Nanobody variants against a periplasmic divalent cation tolerance protein

The target was the periplasmic divalent cation tolerance protein from Pseudomonadota: MSELPQSLVLCTCPDQETARKLADQLVAERLAACVNIVPGLESVYEWQGKVERDAEVLLIIKTREDHYARVEKTIQQHHPYELPEILRVSLDGGLQDYLQWIDNALE

The starting nanobody, numbered sequentially along its chain, was: QLQLVESGGGLVQAGGSMRLSCAASGSISGKLMGWHRQAPGKQRELVAAIRNGWIDYDDSVKGRFTISRDNTKNTVYLQMNSLKVEDTAVYYCARLPDRRSLGDEYWGQGTQVTVSS

Computed backbone of the complex, before any changes:
């Protein structure tokens, strides 16, 4: 298998406060080993026939494939968007000690 | 079609409390619900919003107002404490789409809240 049992989940939030609360929740529930909160995101998309631009915040969630369903559910429970951006990214490598740290944090 | 009916408004003295209710004709689970208010001559403004476990308040009401919901009764509540004269407005319950919302916007008819000094 080229894919590891650890994975990333990408999620965008409308503001820093939402991002912090969601990150805290995911770590507290042992659904993420770490969440990076990355400000300075500009989202560009079409809405009602026009191109829109919004400032958002990106979460990079370090987790495992077998936790994904719970990560997704927790985000949906605590996210203001009815259709939040939640994308899983499989890993095919990483620093072994860091990968082990992820496993230990989610035990 | 979702119908929203507000109740609980009226006259109250400054410093008092009041609880507004919003009964929905269908499920509110997973929907972004909110309370807005509009004072005479002013634009309608968001007071509080709730979706599942996510809650947000306008700064002017933080610590004084509490939004909550009961999915089994399809009802959203607004508990208003420490009321001020500037809280006087028509209060509307709403389901509002945002840029990622799936579904239509719905508004109630509003309920008057008048805070006397």

All structures and binding outcomes here were computed predictions, and none was measured.

Step 1 made p.Arg95Pro + p.Leu102Trp in the binder's CDR3. Arg95 had formed a salt bridge with target Glu82, which Leu102 only grazed. Predicted binding was much weaker, and the starting design was kept. No reliable pose emerged, but proline removed a charge pair and may also have distorted the loop.

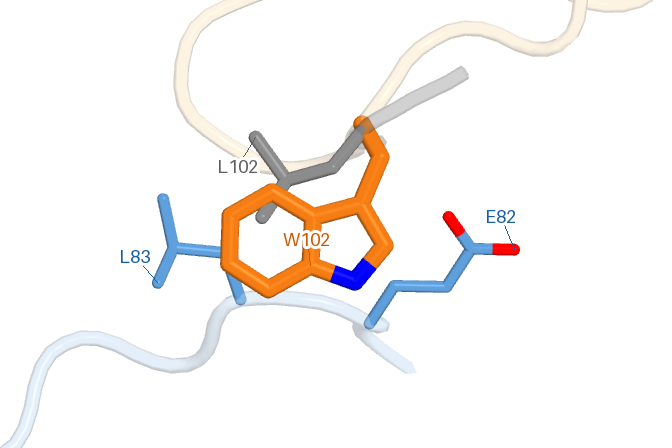
Binder p.Leu102Trp is shown with target Glu82 and Leu83, with the old side chain gray, the new one orange and the target's residues blue. Throughout, dashed lines are the polar contacts of just the one model drawn; some don't hold up in repeat predictions, and the text doesn't count them.

Step 2 combined p.Arg100Val + p.Ser101His in CDR3. Arg100 had paired with target Glu56 and rested against Tyr81 and Leu83, while Ser101 brushed Glu82. Predicted binding hardly changed, so neither mutation was carried forward. Val100 still touched Leu83, and His101 packed against and hydrogen-bonded to target Trp47, perhaps offsetting the lost salt bridge.

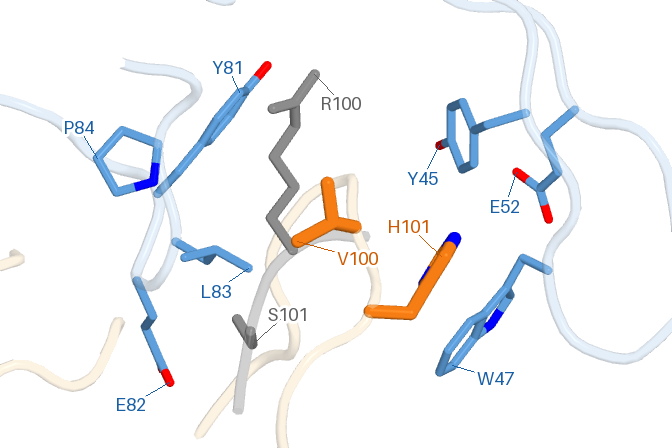
Binder p.Arg100Val + p.Ser101His appears with target Trp47, Tyr81, Glu82 and Leu83.

Step 3 introduced p.Leu32Thr in CDR1, where the leucine's backbone had hydrogen-bonded to target Glu82. With predicted binding about the same, the mutation was set aside. Threonine kept that bond and added a side-chain bond to Glu82, but CDR2 lost contacts with target Gln76 and Gln77, which may have cancelled the gain.

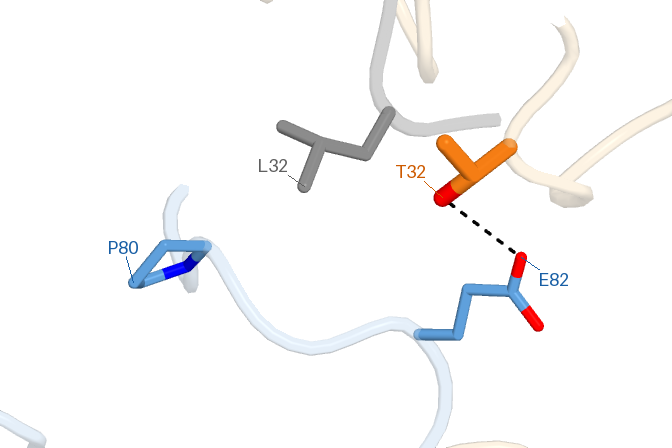
Binder p.Leu32Thr is drawn beside target Pro80 and Glu82.

Step 4 tested p.Arg95Gly, removing the CDR3 side chain that paired with target Glu82. Predicted binding was weaker, and arginine stayed. The variant could not be placed with confidence, but this single mutation suggested that the salt bridge mattered, although glycine might also have loosened the loop.

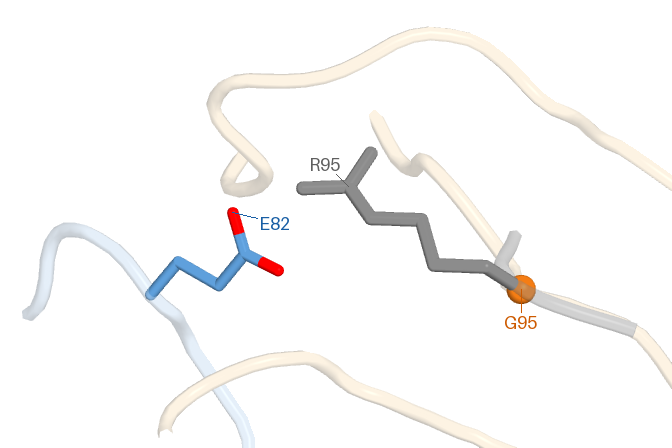
Binder p.Arg95Gly is shown with target Glu82.

Step 5 made p.Leu32Val at the CDR1 position whose backbone bonded to target Glu82. The variant was dropped for weaker predicted binding, and its pose was uncertain. Valine branches close to the backbone, as the tolerated threonine does, so it may have imposed a similar strain without a hydroxyl to compensate.

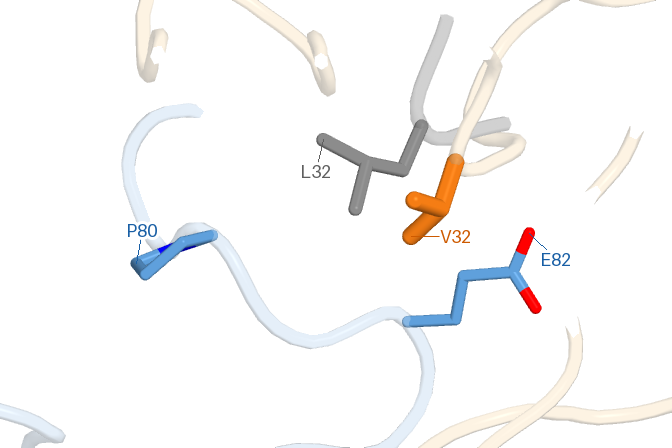
Binder p.Leu32Val appears beside target Pro80 and Glu82.

Step 6 joined p.Lys31Tyr + p.Arg99Met. Lys31 in CDR1 had scarcely reached target Glu82, whereas Arg99 in CDR3 lay against target Tyr45 and formed salt bridges with Asp54 and Glu56. Predicted binding weakened, and both mutations were discarded. There was no dependable pose. Losing the positive charge beside those acidic strand residues was a plausible cause, though the mutations were not separated.

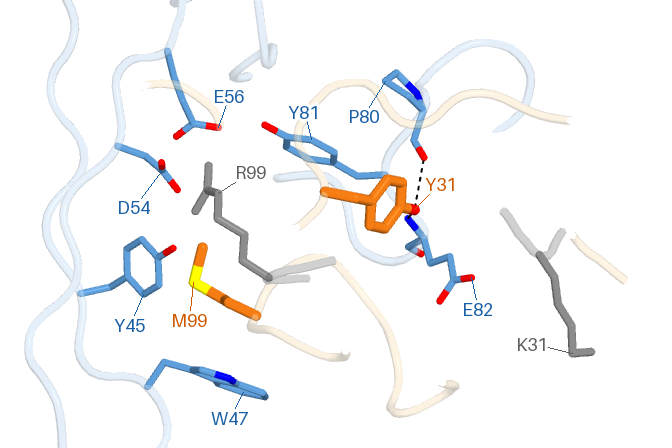
Binder p.Lys31Tyr + p.Arg99Met is drawn with target Tyr45, Asp54, Glu56 and Glu82.

Step 7 placed p.Asn52Arg in CDR2. The asparagine had hydrogen-bonded to the backbone of target Gln76 and leaned on Gln77. The result was weaker predicted binding, so asparagine remained. The new contacts could not be assigned, but a long, charged side chain may have fitted poorly so near the target helix.

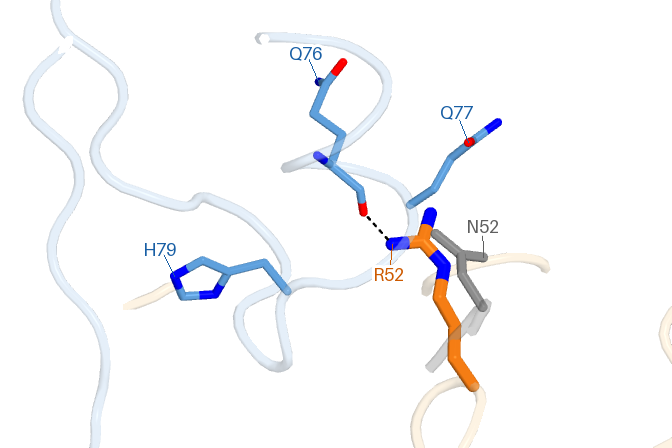
Binder p.Asn52Arg is shown with target Gln76, Gln77 and His79.

Step 8 made p.Trp54Ile + p.Ile55Glu in CDR2. Trp54 had hydrogen-bonded to target Thr18 and covered His78, His79 and Pro80, while Ile55 just reached target Lys21. Binding was predicted to be weaker, and the pair was not kept. No trustworthy pose was found. Isoleucine offers neither the broad ring nor the hydrogen-bond donor of tryptophan, a likely cost, although the new glutamate could have contributed.

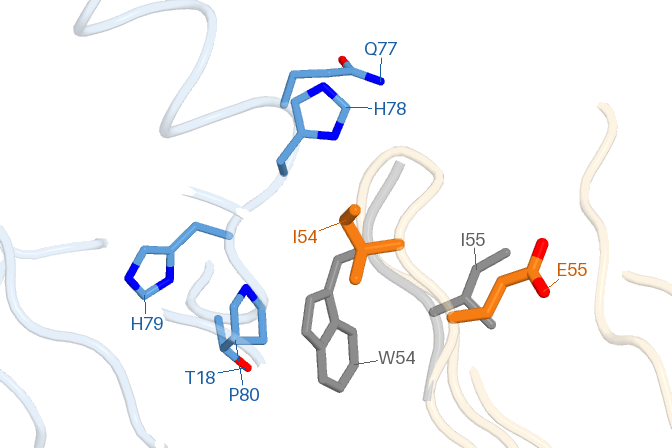
Binder p.Trp54Ile + p.Ile55Glu is laid onto the earlier design's pose, with target Thr18, His78, His79 and Pro80.

Step 9 combined p.Arg51Leu + p.Trp54Glu in CDR2. Arg51 had hydrogen-bonded to the target backbone at Gln76, His79 and Tyr81 and packed along Pro80, Tyr81 and Glu82, next to the patch under binder Trp54. Predicted binding became far weaker, and both mutations were rejected. The pose was unresolved, but the pair probably stripped away much of this loop's hydrogen bonding and packing.

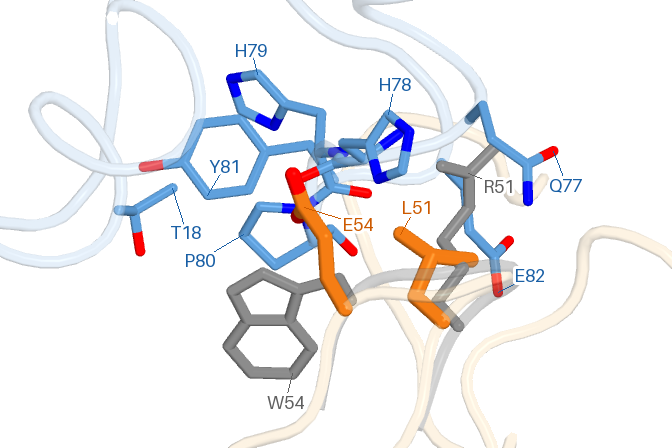
Binder p.Arg51Leu + p.Trp54Glu is overlaid on the earlier design's pose, with target Thr18 and Gln77 through Glu82.

Step 10 tried p.Asp98Glu + p.Arg99Tyr in CDR3. Asp98 had lightly touched target Trp47, Pro80 and Tyr81, and Arg99 had paired with target Asp54 and Glu56. Much weaker predicted binding ruled the pair out. Without a credible pose the reason remained an inference: tyrosine could not replace the salt bridges, and the longer acid may have added crowding or repulsion.

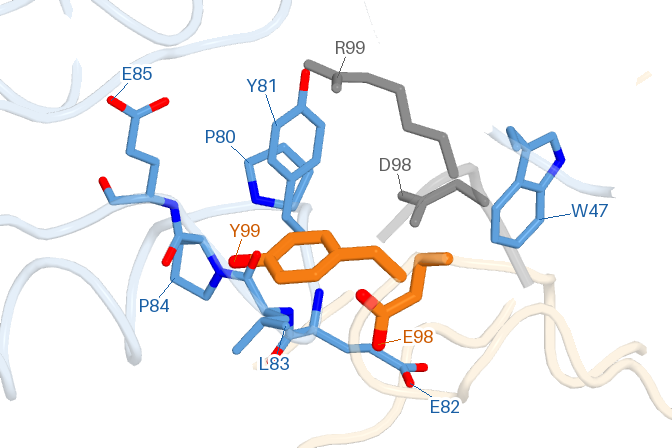
Binder p.Asp98Glu + p.Arg99Tyr is laid onto the earlier design's pose, with target Trp47 and Pro80 through Glu85.

Step 11 made p.Ser101Tyr, replacing a CDR3 serine that skimmed target Glu82. Predicted binding was essentially unchanged, and serine was retained. The tyrosine only grazed target Trp47, so its ring apparently buried too little surface to matter.

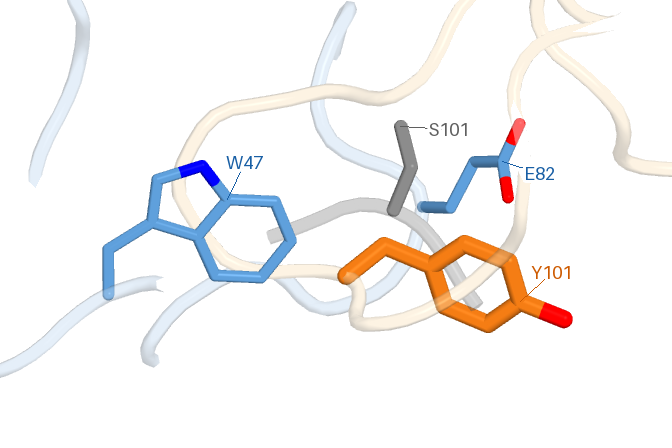
Binder p.Ser101Tyr appears with target Trp47 and Glu82.

Step 12 tested p.Arg100Gly, removing the binder side chain that met target Glu56, Tyr81 and Leu83. This left predicted binding about where it was, and glycine was not adopted. Gly100 hardly touched Leu83. Binder Asp98 settled against Tyr81, while Leu32 lost its bond to target Glu82 and Arg99 its bridge to target Asp54. As in step 2, Arg100 seemed dispensable despite its extensive contacts.

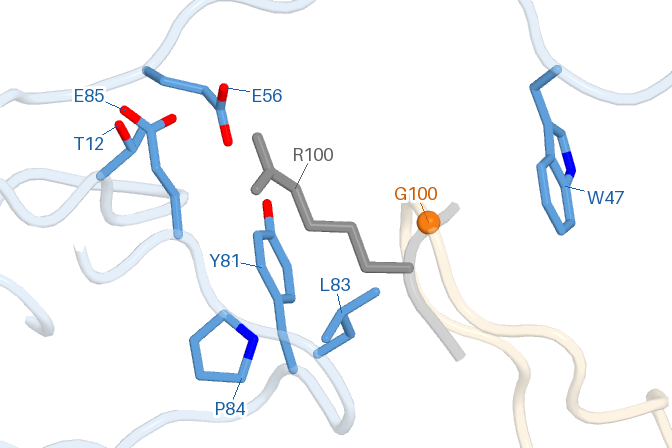
Binder p.Arg100Gly is drawn with target Trp47, Glu56, Tyr81 and Leu83.

Step 13 joined p.Asn52Ser + p.Ser101Arg. Binder Asn52 had contacted target Gln76 and Gln77, and Ser101 had lain at the edge of target Glu82. Predicted binding held steady, and the pair was left behind. Ser52 kept the Gln77 contact but lost the bond to Gln76, while Arg101 lay on target Trp47 and paired with target Glu52. Binder Arg99 also reached target Pro14. Gains and losses may have balanced.

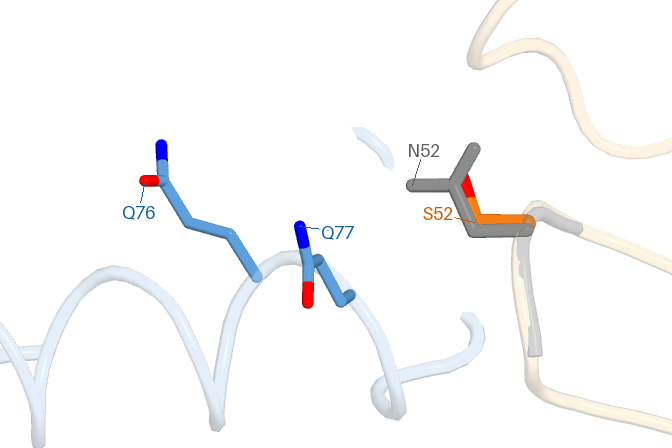
Binder p.Asn52Ser is shown beside target Gln76 and Gln77.

Step 14 made p.Asn52Asp + p.Arg100Ser, altering the binder residues that bonded to the target's Gln76 backbone and Glu56, respectively. Predicted binding was far weaker, and the start remained the best design so far. No pose could be trusted. Because position 100 had tolerated valine and glycine, suspicion fell on Asp52, whose charged side chain cannot donate a hydrogen bond to a backbone carbonyl, but it was not tested alone.

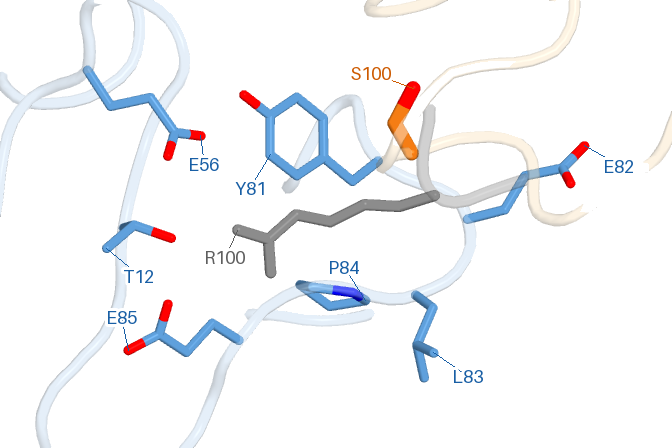
Binder p.Arg100Ser appears with target Glu56, Tyr81, Glu82 and Leu83.

Step 15 introduced p.Gly53Glu in CDR2, where glycine had made a backbone-to-backbone hydrogen bond with target Gln77. Predicted binding was much stronger, and this variant became the best design so far. Glu53 preserved the bond and packed against target Gln77 and His78, while binder Arg99 gained contact with target Trp47. The likely benefit was a side chain covering helix surface that glycine had left bare.

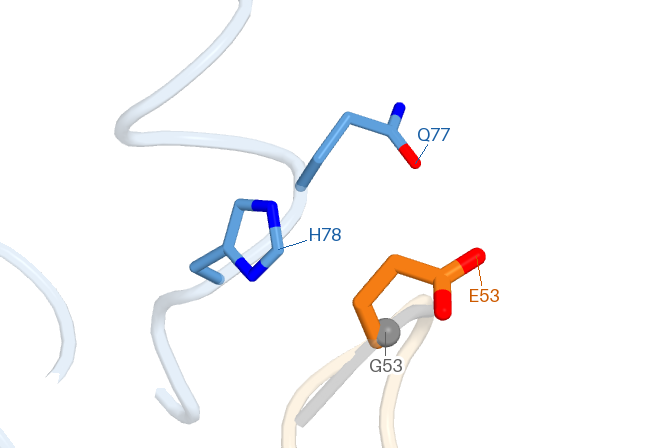
Binder p.Gly53Glu is drawn beside target Gln77 and His78.

Step 16 added p.Leu32Glu + p.Arg99Ile to that design. Binder Leu32 had bonded through its backbone to target Glu82, and Arg99 had hydrogen-bonded to target Tyr45, packed against Tyr45 and Trp47, and paired with Asp54. Predicted binding weakened sharply, so neither mutation was kept. The variant had no convincing pose. An acid near Glu82 and the loss of Arg99's charge could both have suited this acidic surface poorly.

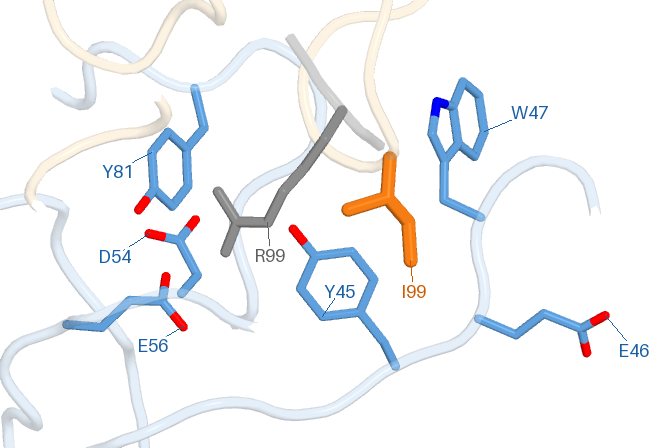
Binder p.Arg99Ile is shown with target Tyr45, Trp47, Asp54 and Glu56.

Step 17 combined p.Asp56Lys + p.Asp98Leu. Asp56 in CDR2 had sat near the like-charged target Glu17. In the best design so far, Asp98 in CDR3 rested on target Tyr81 and hydrogen-bonded to the Glu82 backbone. Predicted binding grew stronger, and both mutations were carried forward with Glu53. Lys56 only brushed target Asp15, Leu98 packed against Pro80 and Tyr81, and binder Arg99 traded packing on target Tyr45 and Trp47 for contacts with Pro14 and Ala55. Relief of repulsion, better nonpolar packing or both could explain the gain.

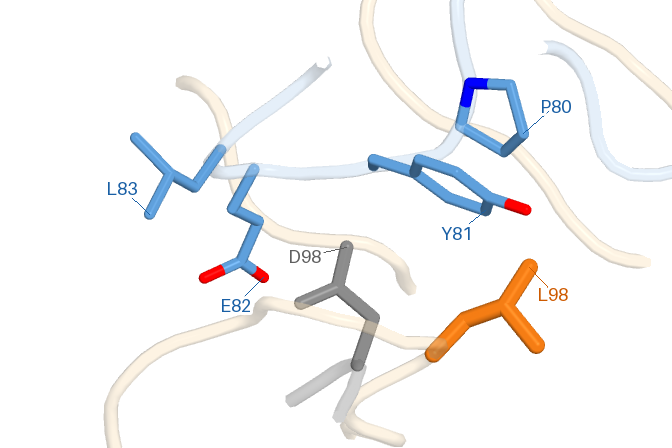
Binder p.Asp98Leu appears with target Pro80, Tyr81, Glu82 and Leu83.

Step 18 made p.Glu53Met + p.Leu102Phe. Binder Glu53 had lain against target Gln77 and His78, and Leu102 by then touched target Trp47. Stronger predicted binding followed, and both mutations were kept. Met53 made the same contacts as glutamate, suggesting that charge was unnecessary there. Phe102 spanned target Trp47 and Leu83, and its backbone bonded to Glu82, as did that of binder Arg100, although binder Leu32 and Arg51 lost contacts with Glu82. Broader hydrophobic packing may have helped, but neither mutation could be credited alone.

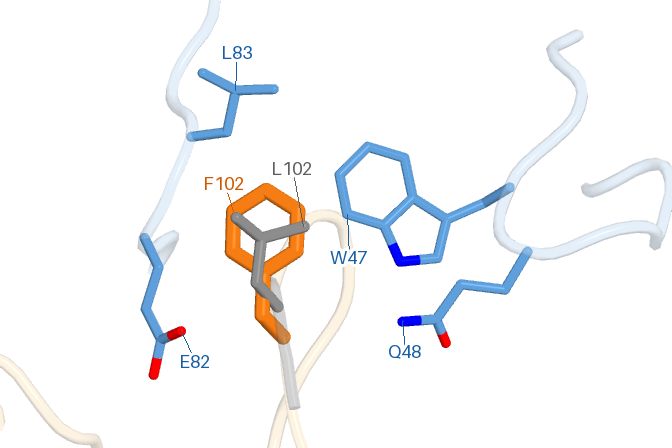
Binder p.Leu102Phe is drawn with target Trp47, Gln48, Glu82 and Leu83.

The best design overall carried p.Gly53Met + p.Asp56Lys + p.Asp98Leu + p.Leu102Phe, with a confidently modelled interface and much stronger predicted binding than the start. Its sequence was: QLQLVESGGGLVQAGGSMRLSCAASGSISGKLMGWHRQAPGKQRELVAAIRNMWIKYDDSVKGRFTISRDNTKNTVYLQMNSLKVEDTAVYYCARLPLRRSFGDEYWGQGTQVTVSS

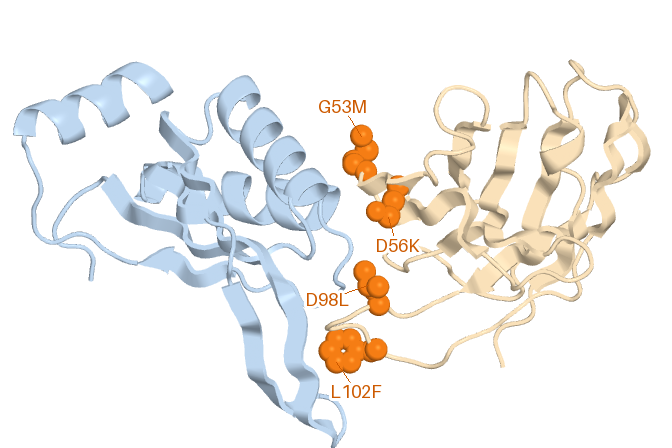
The whole final complex is shown with the target pale blue, the binder pale orange and the side chains that differ from the start as orange spheres.

The predictions favored a binder that held the target's Gln76 to Leu83 stretch with both CDR2 and CDR3. In CDR2, that meant Arg51 donating hydrogen bonds to the target backbone, a small neutral polar residue at 52, a side chain at 53 long enough to cover target Gln77 and His78, and the broad ring of Trp54 against target Thr18 and His78 to Pro80.

In CDR3, they favored arginines at 95 and 99, facing target Glu82 and Asp54. The best design also placed Leu98 on target Pro80 and Tyr81 and Phe102 on target Trp47 and Leu83, although each of these hydrophobic residues arrived with a partner mutation. Binder positions 100 and 101 accepted varied side chains without a clear gain.

The predictions argued against removing binder Arg95 or placing valine at 32 or arginine at 52. Less directly, because the evidence came from paired mutations, they favored preserving Arg51, Trp54 and Arg99 and keeping acids away from binder positions 32, 52, 54 to 56 and 98.